# Sequence changes in a minibinder against a DUF4259 domain-containing protein

The target was a DUF4259 domain-containing protein from Actinomycetes.

Target sequence: MNTPMEATRSAVAQVWQGVLDGTISRDEAHRWAAPWVEGDSGVEDPMTNSGLQHLHGFDLVWVDDARTTVRHGGGGLPAHTRTDVQQAFAAWRTACDSYDADPAGYLRRVKAAALAALSEESR

Starting minibinder: MLEEEIKEIILEYALAVLMGIDRLEAIYKAKKKIRKALKNESKEDQEIALKASYKKLAKVLGRIITEDAEKVLEKSKIKFEFDD

Modelled complex:
């Protein structure tokens, strides 16, 4: 399976669907997203960046039966179930719609929520 | 200042979680940056500051994800095998 060369909104969706369909392994999705997640992104679209972060993490596996240690890649029980991956995809698409409807407003609401959570006066 | 740097790290990962980034990944990365920010402090100061910082991180993320701060803090005890 070929992964996209560019990090775009549609490329993120394509790779994510590939993970769900089994045509792209979680290790492949992690490796595809890693240059943008681990380096200076250069990606301007916040929702593309959000999707890349998700894809970077789906390869986490439990190293031990007690589920105290994770690693990226390899054998082991996935930390994210298929249902987790499906639900995250649906949520990400909904967030994309909200962002596209009012990008500045969406980002302002996100920042305000984070600042409110950081304040110890929030309850 | 060091306190402001830690607050900025927590804010960064609060924003990241609100943008849909995986909470386990966010906790791991935030803790890594906090440890890096504190690495030049004495061993005793590091222990005190890390405990306080991880508590603050758990409270902030717990509010965002509507999860009890204690449960978020327990997730923060999960280790990454090849922590850099």
């Amino acid at each position: 399976m070929n992964t996209p060369m560019e990090a775009t909104r549609s490329a993120v969706a394509q790779v994510w669907q590939g993970v769900l369909d089994g045509t792209i392994s979680r290790d492949e999705a992690h490796r595809w997203a890693a240059p943008w997640v681990e380096g200076d992104s250069g990606v301007e679209d916040p929702m593309t960046n959000s999707g890349l972060q998700h894809l970077h993490g789906f390869d986490l596996v439990w190293v031990d039966d007690a589920r105290t240690t994770v690693r990226h890649g390899g054998g082991g029980l996935p930390a994210h179930t298929r249902t987790d991956v499906q639900q995250a995809f649906a949520a990400w698409r909904t967030a994309c719609d909200s962002y596209d409807a009012d990008p500045a407003g969406y980002l302002r609401r996100v920042k305000a929520a984070a600042l409110a959570a950081l304040s110890e006066e929030s309850r | 200042m060091l306190e402001e740097e830690i607050k900025e790290i927590i804010l960064e990962y609060a924003l990241a979680v609100l943008m849909g980034i995986d909470r386990l990944e966010a906790i791991y990365k935030a803790k890594k940056k906090i440890r890096k920010a504190l690495k030049n402090e004495s061993k005793e100061d590091q222990e005190i500051a890390l405990k306080a910082s991880y508590k603050k991180l758990a409270k902030v993320l717990g509010r965002i994800i509507t999860e009890d701060a204690e449960k978020v803090l327990e997730k923060s005890k999960i280790k990454f095998e090849f922590d850099d």

All structures and outcomes here came from computation, and no affinity was measured.

## p.Leu15Asn/p.Asp22Asn/p.Lys79Arg/p.Phe80Tyr

This mutant was predicted to diminish binding relative to the starting design. In the binder's first helix, Leu15 had rested against target Val110, Lys111 and Ala114; polar asparagine kept only Val110. Loop residue 22 lost its hydrogen bond to target His80. In the binder's strand, Arg79 gave up backbone hydrogen bonds to target Thr68 and Val70, and Tyr80 lost target Leu60 and Val70. Any of these losses could have contributed.

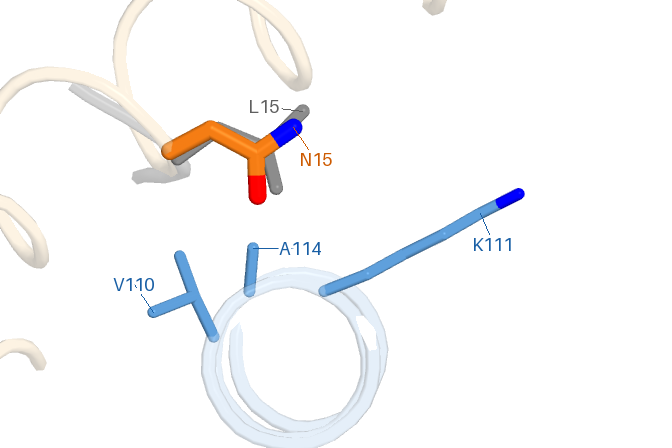
Binder p.Leu15Asn beside target Val110, Lys111 and Ala114, with the old side chain gray, the new one orange and target residues blue. Only one of the repeated predictions is pictured each time, with dashes for its possible hydrogen bonds; the description keeps to bonds found in a majority of the models.

## p.Met19Leu/p.Ile64Phe

Predicted affinity decreased sharply, and the model could not place the binder reliably. Met19, in the first helix, had lain among target Pro46, Tyr106, Leu107 and Val110, while Ile64, in the third, had met target Ala117. Branched leucine may have lacked methionine's flexible reach, or phenylalanine may have been too bulky.

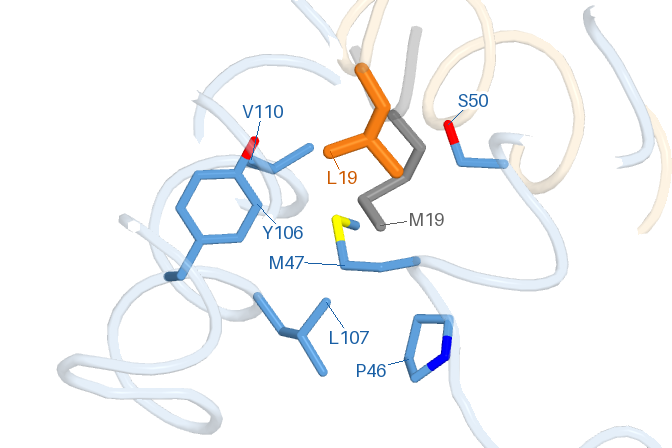
Binder p.Met19Leu near target Pro46, Tyr106, Leu107 and Val110.

## p.Val60Tyr/p.Phe80Met

By the model, this mutant was much less likely to bind than the starting design, and its position was uncertain. Val60, in the binder's third helix, had fitted against target Ala117 and Leu118, where a tyrosine ring might not have found room. Methionine also replaced the ring that had covered target Leu60 and Val70.

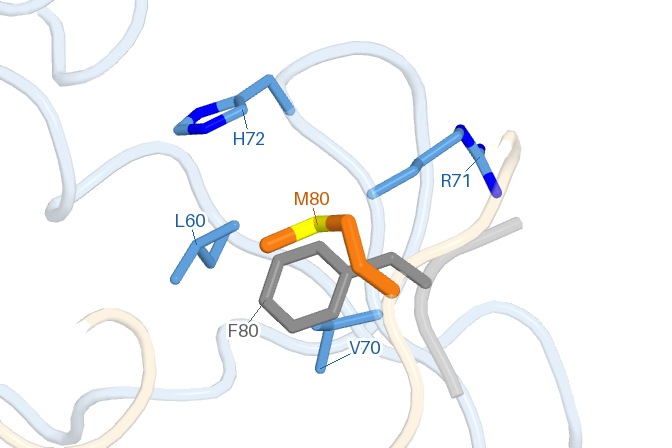
Binder p.Phe80Met with target Leu60 and Val70.

## p.Gly20Leu/p.Lys79Glu

The pair was expected to reduce affinity greatly and gave no dependable binding arrangement. The backbone of binder Gly20 had hydrogen-bonded to target His54, and glycine permits loop shapes that leucine resists. Glu79 reversed the charge on a strand residue that had paired with target Thr68 and Val70.

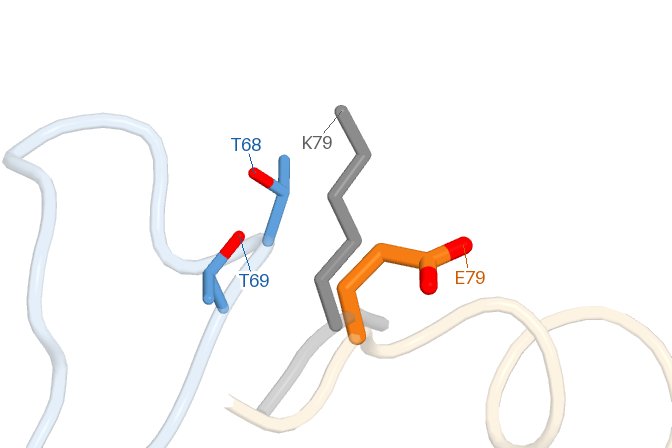
Binder p.Lys79Glu near target Thr68 and Thr69.

## p.Leu18Ala/p.Lys29Leu/p.Ser76Lys/p.Phe80Val

Predicted affinity increased, making this the best design so far, and all four changes were carried forward. Ala18, in the first helix, kept target Val110 but gave up Ala113 and Ala114. In the second helix, Leu29 traded lysine's hydrogen bond to target Gln53 for nonpolar contact with target Val37. Val80 retained only target Val70, and position 76, in the fourth helix, made no lasting contact before or after.

The binder also shifted. Its Leu11, Ile21 and Leu24 gained target Leu118, His54 and Trp62, respectively, while its Met19 lost a backbone hydrogen bond to target Ser50 and its Ile78 left target Trp62 and Val70. Smaller side chains may have allowed a better overall seating, though no change was tested alone.

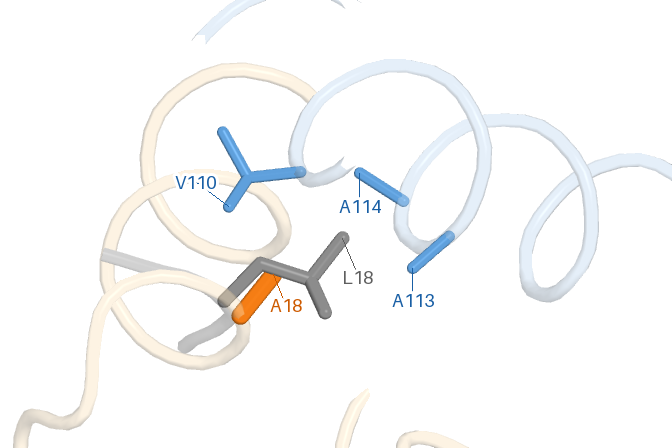
Binder p.Leu18Ala facing target Val110, Ala113 and Ala114.

## p.Glu25Thr/p.Asp83Asn

Against the newly adopted design, these changes were predicted to diminish binding severely, leaving no trustworthy complex. Glu25, in the binder's second helix, had hydrogen-bonded to target His56 and His72 and lain against Gly57. Short, uncharged threonine probably could not bridge those histidines. Asp83, in the binder's tail, had only grazed target Arg71.

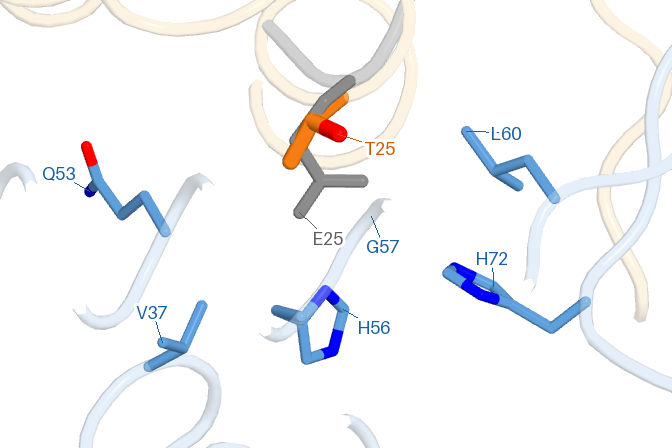
Binder p.Glu25Thr with target His56, Gly57 and His72.

## p.Tyr13Leu/p.Asp22Tyr

This mutant was far less likely to bind, by the model. Position 13, in the first helix, lost a faint contact with target Gln53. Tyr22 kept target His80, added Phe58 and Ala88, and hydrogen-bonded to the backbone of target Asp84, while binder Gly20 regained its bond to target His54. These mostly added contacts did not explain the decline.

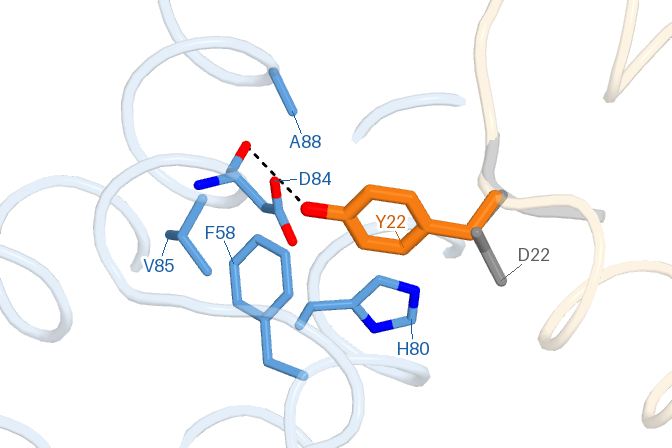
Binder p.Asp22Tyr among target Phe58, His80, Asp84 and Ala88.

## p.Ala16Ile/p.Glu81Ile

A large drop in predicted affinity followed, with the binder's placement unresolved. Ala16, in the first helix, had just brushed target Gln53, so isoleucine may have crowded that spot. Strand residue Glu81 had paired with the backbone of target Val70. Isoleucine usually suits strands, but it removed a negative charge near target Arg71.

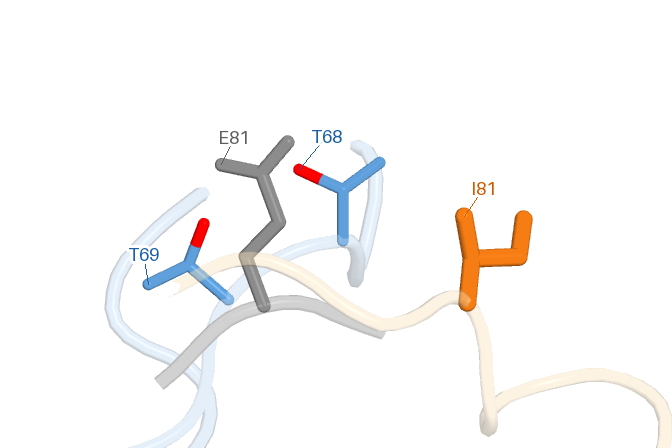
Binder p.Glu81Ile, with the mutant laid onto the earlier design's pose, near target Thr68 and Thr69.

## p.Lys59Arg/p.Arg63Leu

These third-helix changes were expected to reduce affinity substantially. Arg59 preserved lysine's salt bridge to target Glu121. Arg63 had met target Glu120 and formed its own salt bridge to Glu121, whereas Leu63 only skimmed target Ala117. Removing a positive charge from this acidic patch was the likelier cause.

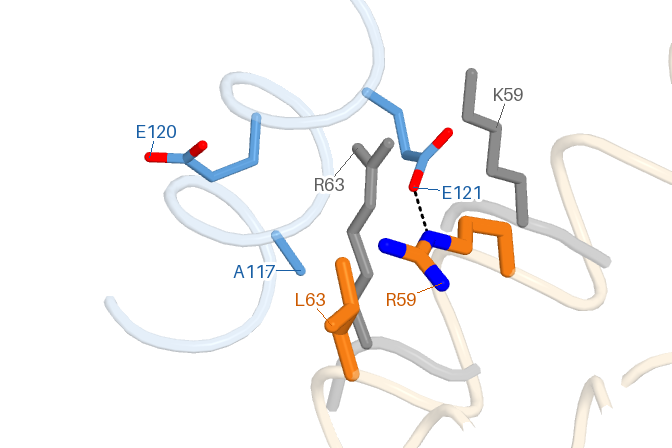
Binder p.Arg63Leu and p.Lys59Arg opposite target Ala117, Glu120 and Glu121.

## p.Ala16Val/p.Ile21Thr/p.Tyr28Asn/p.Lys79Ile

The model rated this mutant much less likely to bind and found no convincing placement. Threonine shrank the loop side chain that had covered target Gln53 and His54, and asparagine removed a second-helix ring from target His56 and His72. Binder Ala16 and Lys79 had only lightly met target Gln53 and Thr68, respectively. Lost surface coverage was one plausible cause.

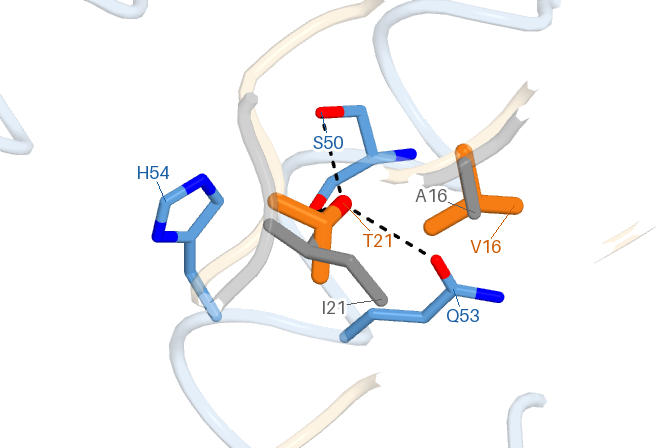
Binder p.Ile21Thr and p.Ala16Val near target Ser50, Gln53 and His54.

## p.Leu15Met/p.Glu25Asp

Predicted affinity fell steeply. Met15 kept target Val110 and Lys111 and added Ala114. Asp25 still hydrogen-bonded to target His56 and His72 and also met target Leu60. The binder shifted, bringing its Leu29 against target His56. The shorter acid may have pulled it into a poorer position, but the contacts offered no clear explanation.

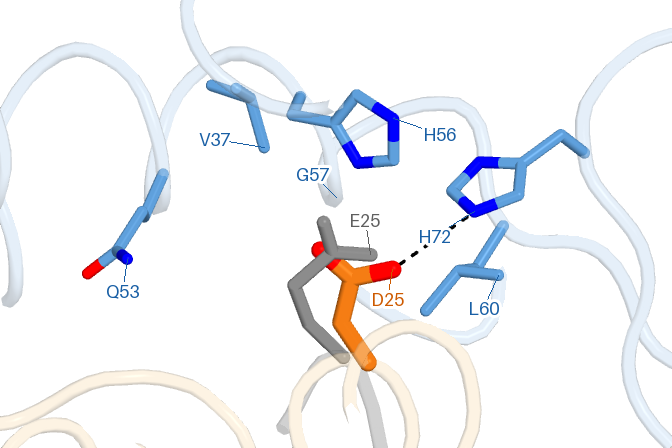
Binder p.Glu25Asp with target His56, Gly57, Leu60 and His72.

## p.Glu25Gln/p.Ile64Tyr

This combination was predicted to diminish binding greatly, and no reliable complex emerged. Glutamine kept glutamate's length but lacked its charge, which may have mattered to target His56 and His72. Tyrosine also added bulk where binder Ile64 had only grazed target Ala117, so the charge could not be blamed alone.

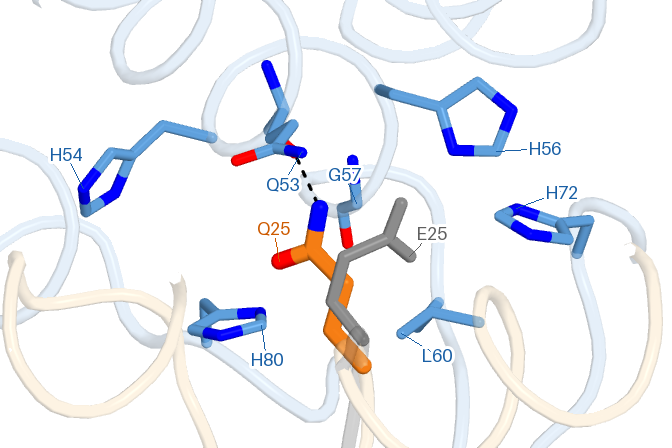
Binder p.Glu25Gln near target His56, Gly57 and His72.

## p.Ala18Leu/p.Glu25Lys/p.Ile34Leu/p.Val60Ile

Affinity was expected to be far lower, and the binder's location became uncertain. Lys25 put a positive charge where an acid had engaged target His56 and His72, a likely mismatch. Leu18 restored bulk beside target Val110, and Ile60 enlarged a residue lying against target Ala117, Leu118 and Glu121. Binder Ile34, in the second helix, had made no persistent target contact.

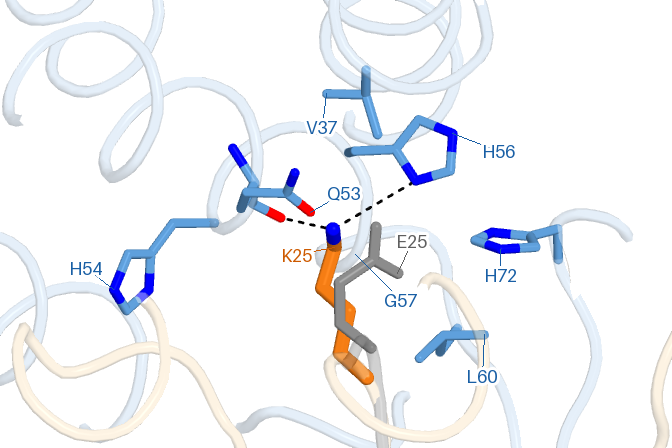
Binder p.Glu25Lys facing target His56, Gly57 and His72.

## p.Leu29His/p.Asp68Pro

By the model, binding became much less likely. His29 lost leucine's contact with target Val37 and merely brushed target His56 and His72. In the fourth helix, Asp68 had grazed target Ala91; proline settled against Ala91, Thr94 and Ala95. The binder moved and gained contacts elsewhere, but its Leu11, Leu15 and Ile21 lost target Ala114, Val110 and His54, respectively. The new contacts apparently did not compensate.

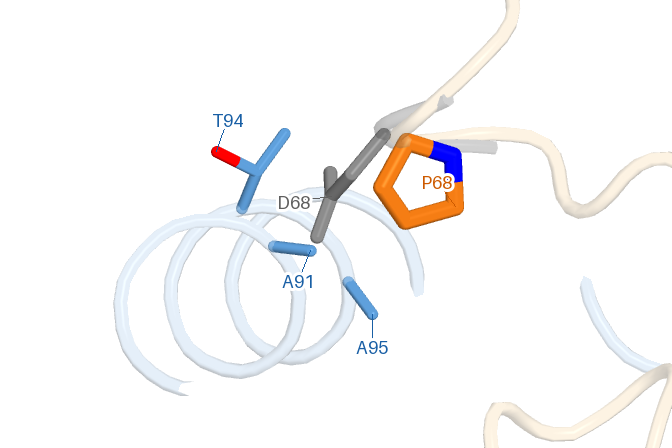
Binder p.Asp68Pro, with the old binder laid onto the new pose, beside target Ala91, Thr94 and Ala95.

## p.Leu15Ile/p.Asp22Glu/p.Glu25Tyr/p.Lys79Leu

Predicted affinity decreased heavily, without a credible binding arrangement. Tyr25 placed a large neutral ring where glutamate had bonded to target His56 and His72, possibly the main problem. The other changes altered branching beside target Val110 and Lys111, lengthened the acid at target His80, and removed a charge near target Thr68.

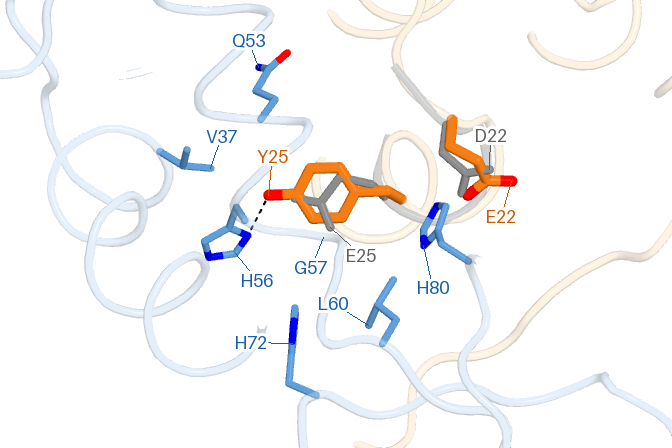
Binder p.Glu25Tyr and p.Asp22Glu with target His56, His72 and His80.

## p.Val60Ile/p.Glu81Asp

Though chemically conservative, these changes were expected to reduce affinity markedly. Ile60 kept target Leu118 but lost Ala117 and Glu121, and Asp81 no longer paired with the backbone of target Val70. Binder Ile21 gained target Ser50, while binder Leu11 lost target Ala114. Extra bulk may have displaced the third helix, and aspartate tends to suit strands poorly.

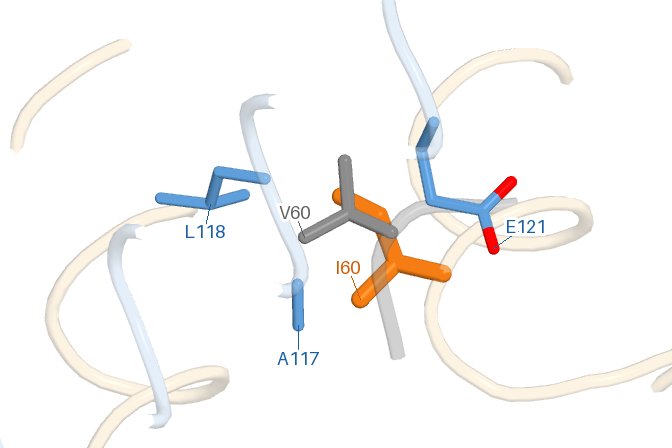
Binder p.Val60Ile against target Ala117, Leu118 and Glu121.

## p.Ile21Leu/p.Lys59Arg

This mutant was predicted to boost binding and became the best design so far, with both changes retained. Leu21 covered target Gln53 and His54 as isoleucine had, and Arg59 kept the salt bridge to target Glu121. Leucine's branching or arginine's broader charged group may have fitted better, but the unchanged partners could not settle this. The result also supported suspecting p.Arg63Leu in the earlier mutant containing Arg59.

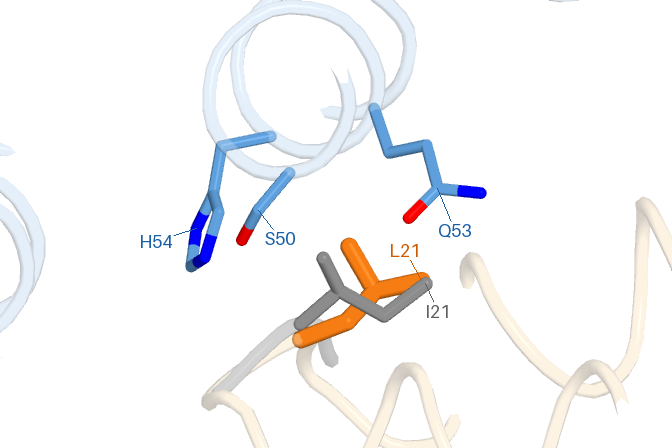
Binder p.Ile21Leu beside target Ser50, Gln53 and His54.

## p.Lys56Tyr/p.Val80Met

Compared with the design carrying Leu21 and Arg59, predicted affinity decreased sharply. In the third helix, Tyr56 lost lysine's contact with target Glu121, and Met80 lost valine's light contacts with target Thr69 and Val70. Binder Leu11 also left target Ala114 and Leu115, and binder Arg63 lost a hydrogen bond to the backbone of target Ala117. The grip on that target helix seemed to have loosened.

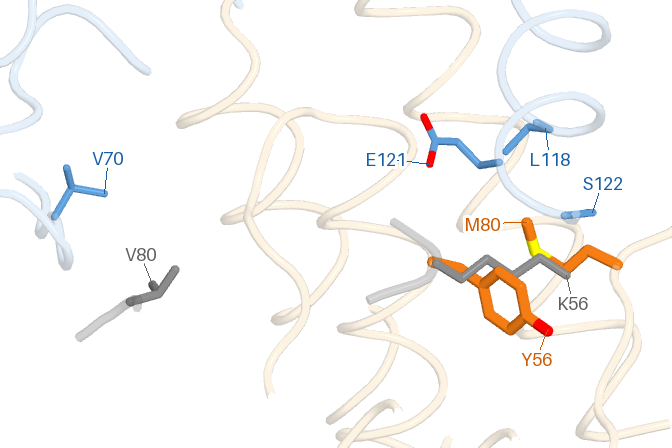
Binder p.Lys56Tyr and p.Val80Met with target Val70, Leu118 and Glu121.

## What the predictions favored for this target

The best design overall carried p.Leu18Ala/p.Ile21Leu/p.Lys29Leu/p.Lys59Arg/p.Ser76Lys/p.Phe80Val. It was predicted to bind far better than the starting design, with a confidently modelled interface.

Final minibinder: MLEEEIKEIILEYALAVAMGLDRLEAIYLAKKKIRKALKNESKEDQEIALKASYKKLARVLGRIITEDAEKVLEKKKIKVEFDD

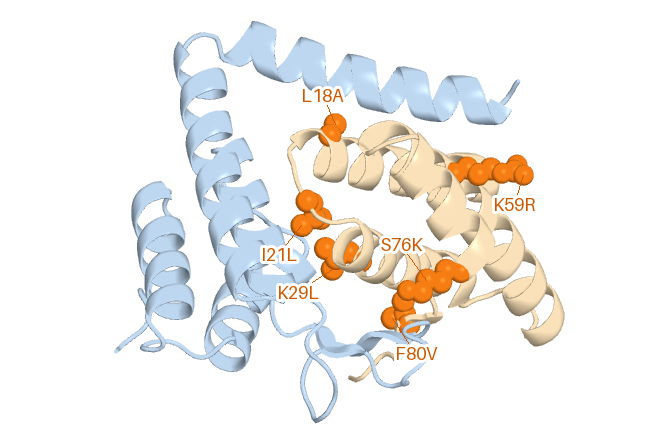
The final complex, with the target pale blue, the binder pale orange and side chains differing from the start as orange spheres.

The predictions favored nonpolar side chains along the target helix running from Val110 to Leu118, supplied by binder Leu11, Ala14, Leu15, Ala18, Val60 and Ile64, with binder Met19 reaching target Pro46, Met47 and Tyr106. Toward the acidic end of that helix, they favored positive residues: binder Lys56, Arg59 and Arg63 around target Glu121.

In the middle, they favored binder Glu25 between target His56 and His72, since every mutant replacing it fared far worse, though always with other changes. Binder leucines 21, 24 and 29 covered target Gln53 and His54, Trp62, and Val37, respectively. Binder Tyr28 lay against target His72, and binder Lys32 formed a salt bridge with target Glu38. At the strand edge, binder Lys79 and Glu81 paired with the target backbone around Val70, and Glu81 also formed a salt bridge with target Arg71.

With the caveat that changes always came in groups, the predictions argued against enlarging binder positions 16, 20, 60 and 64, removing the positive charges near target Glu121, and replacing binder Glu25, Lys79 or Glu81. They also argued against adding contacts at the margins at the expense of the central nonpolar fit.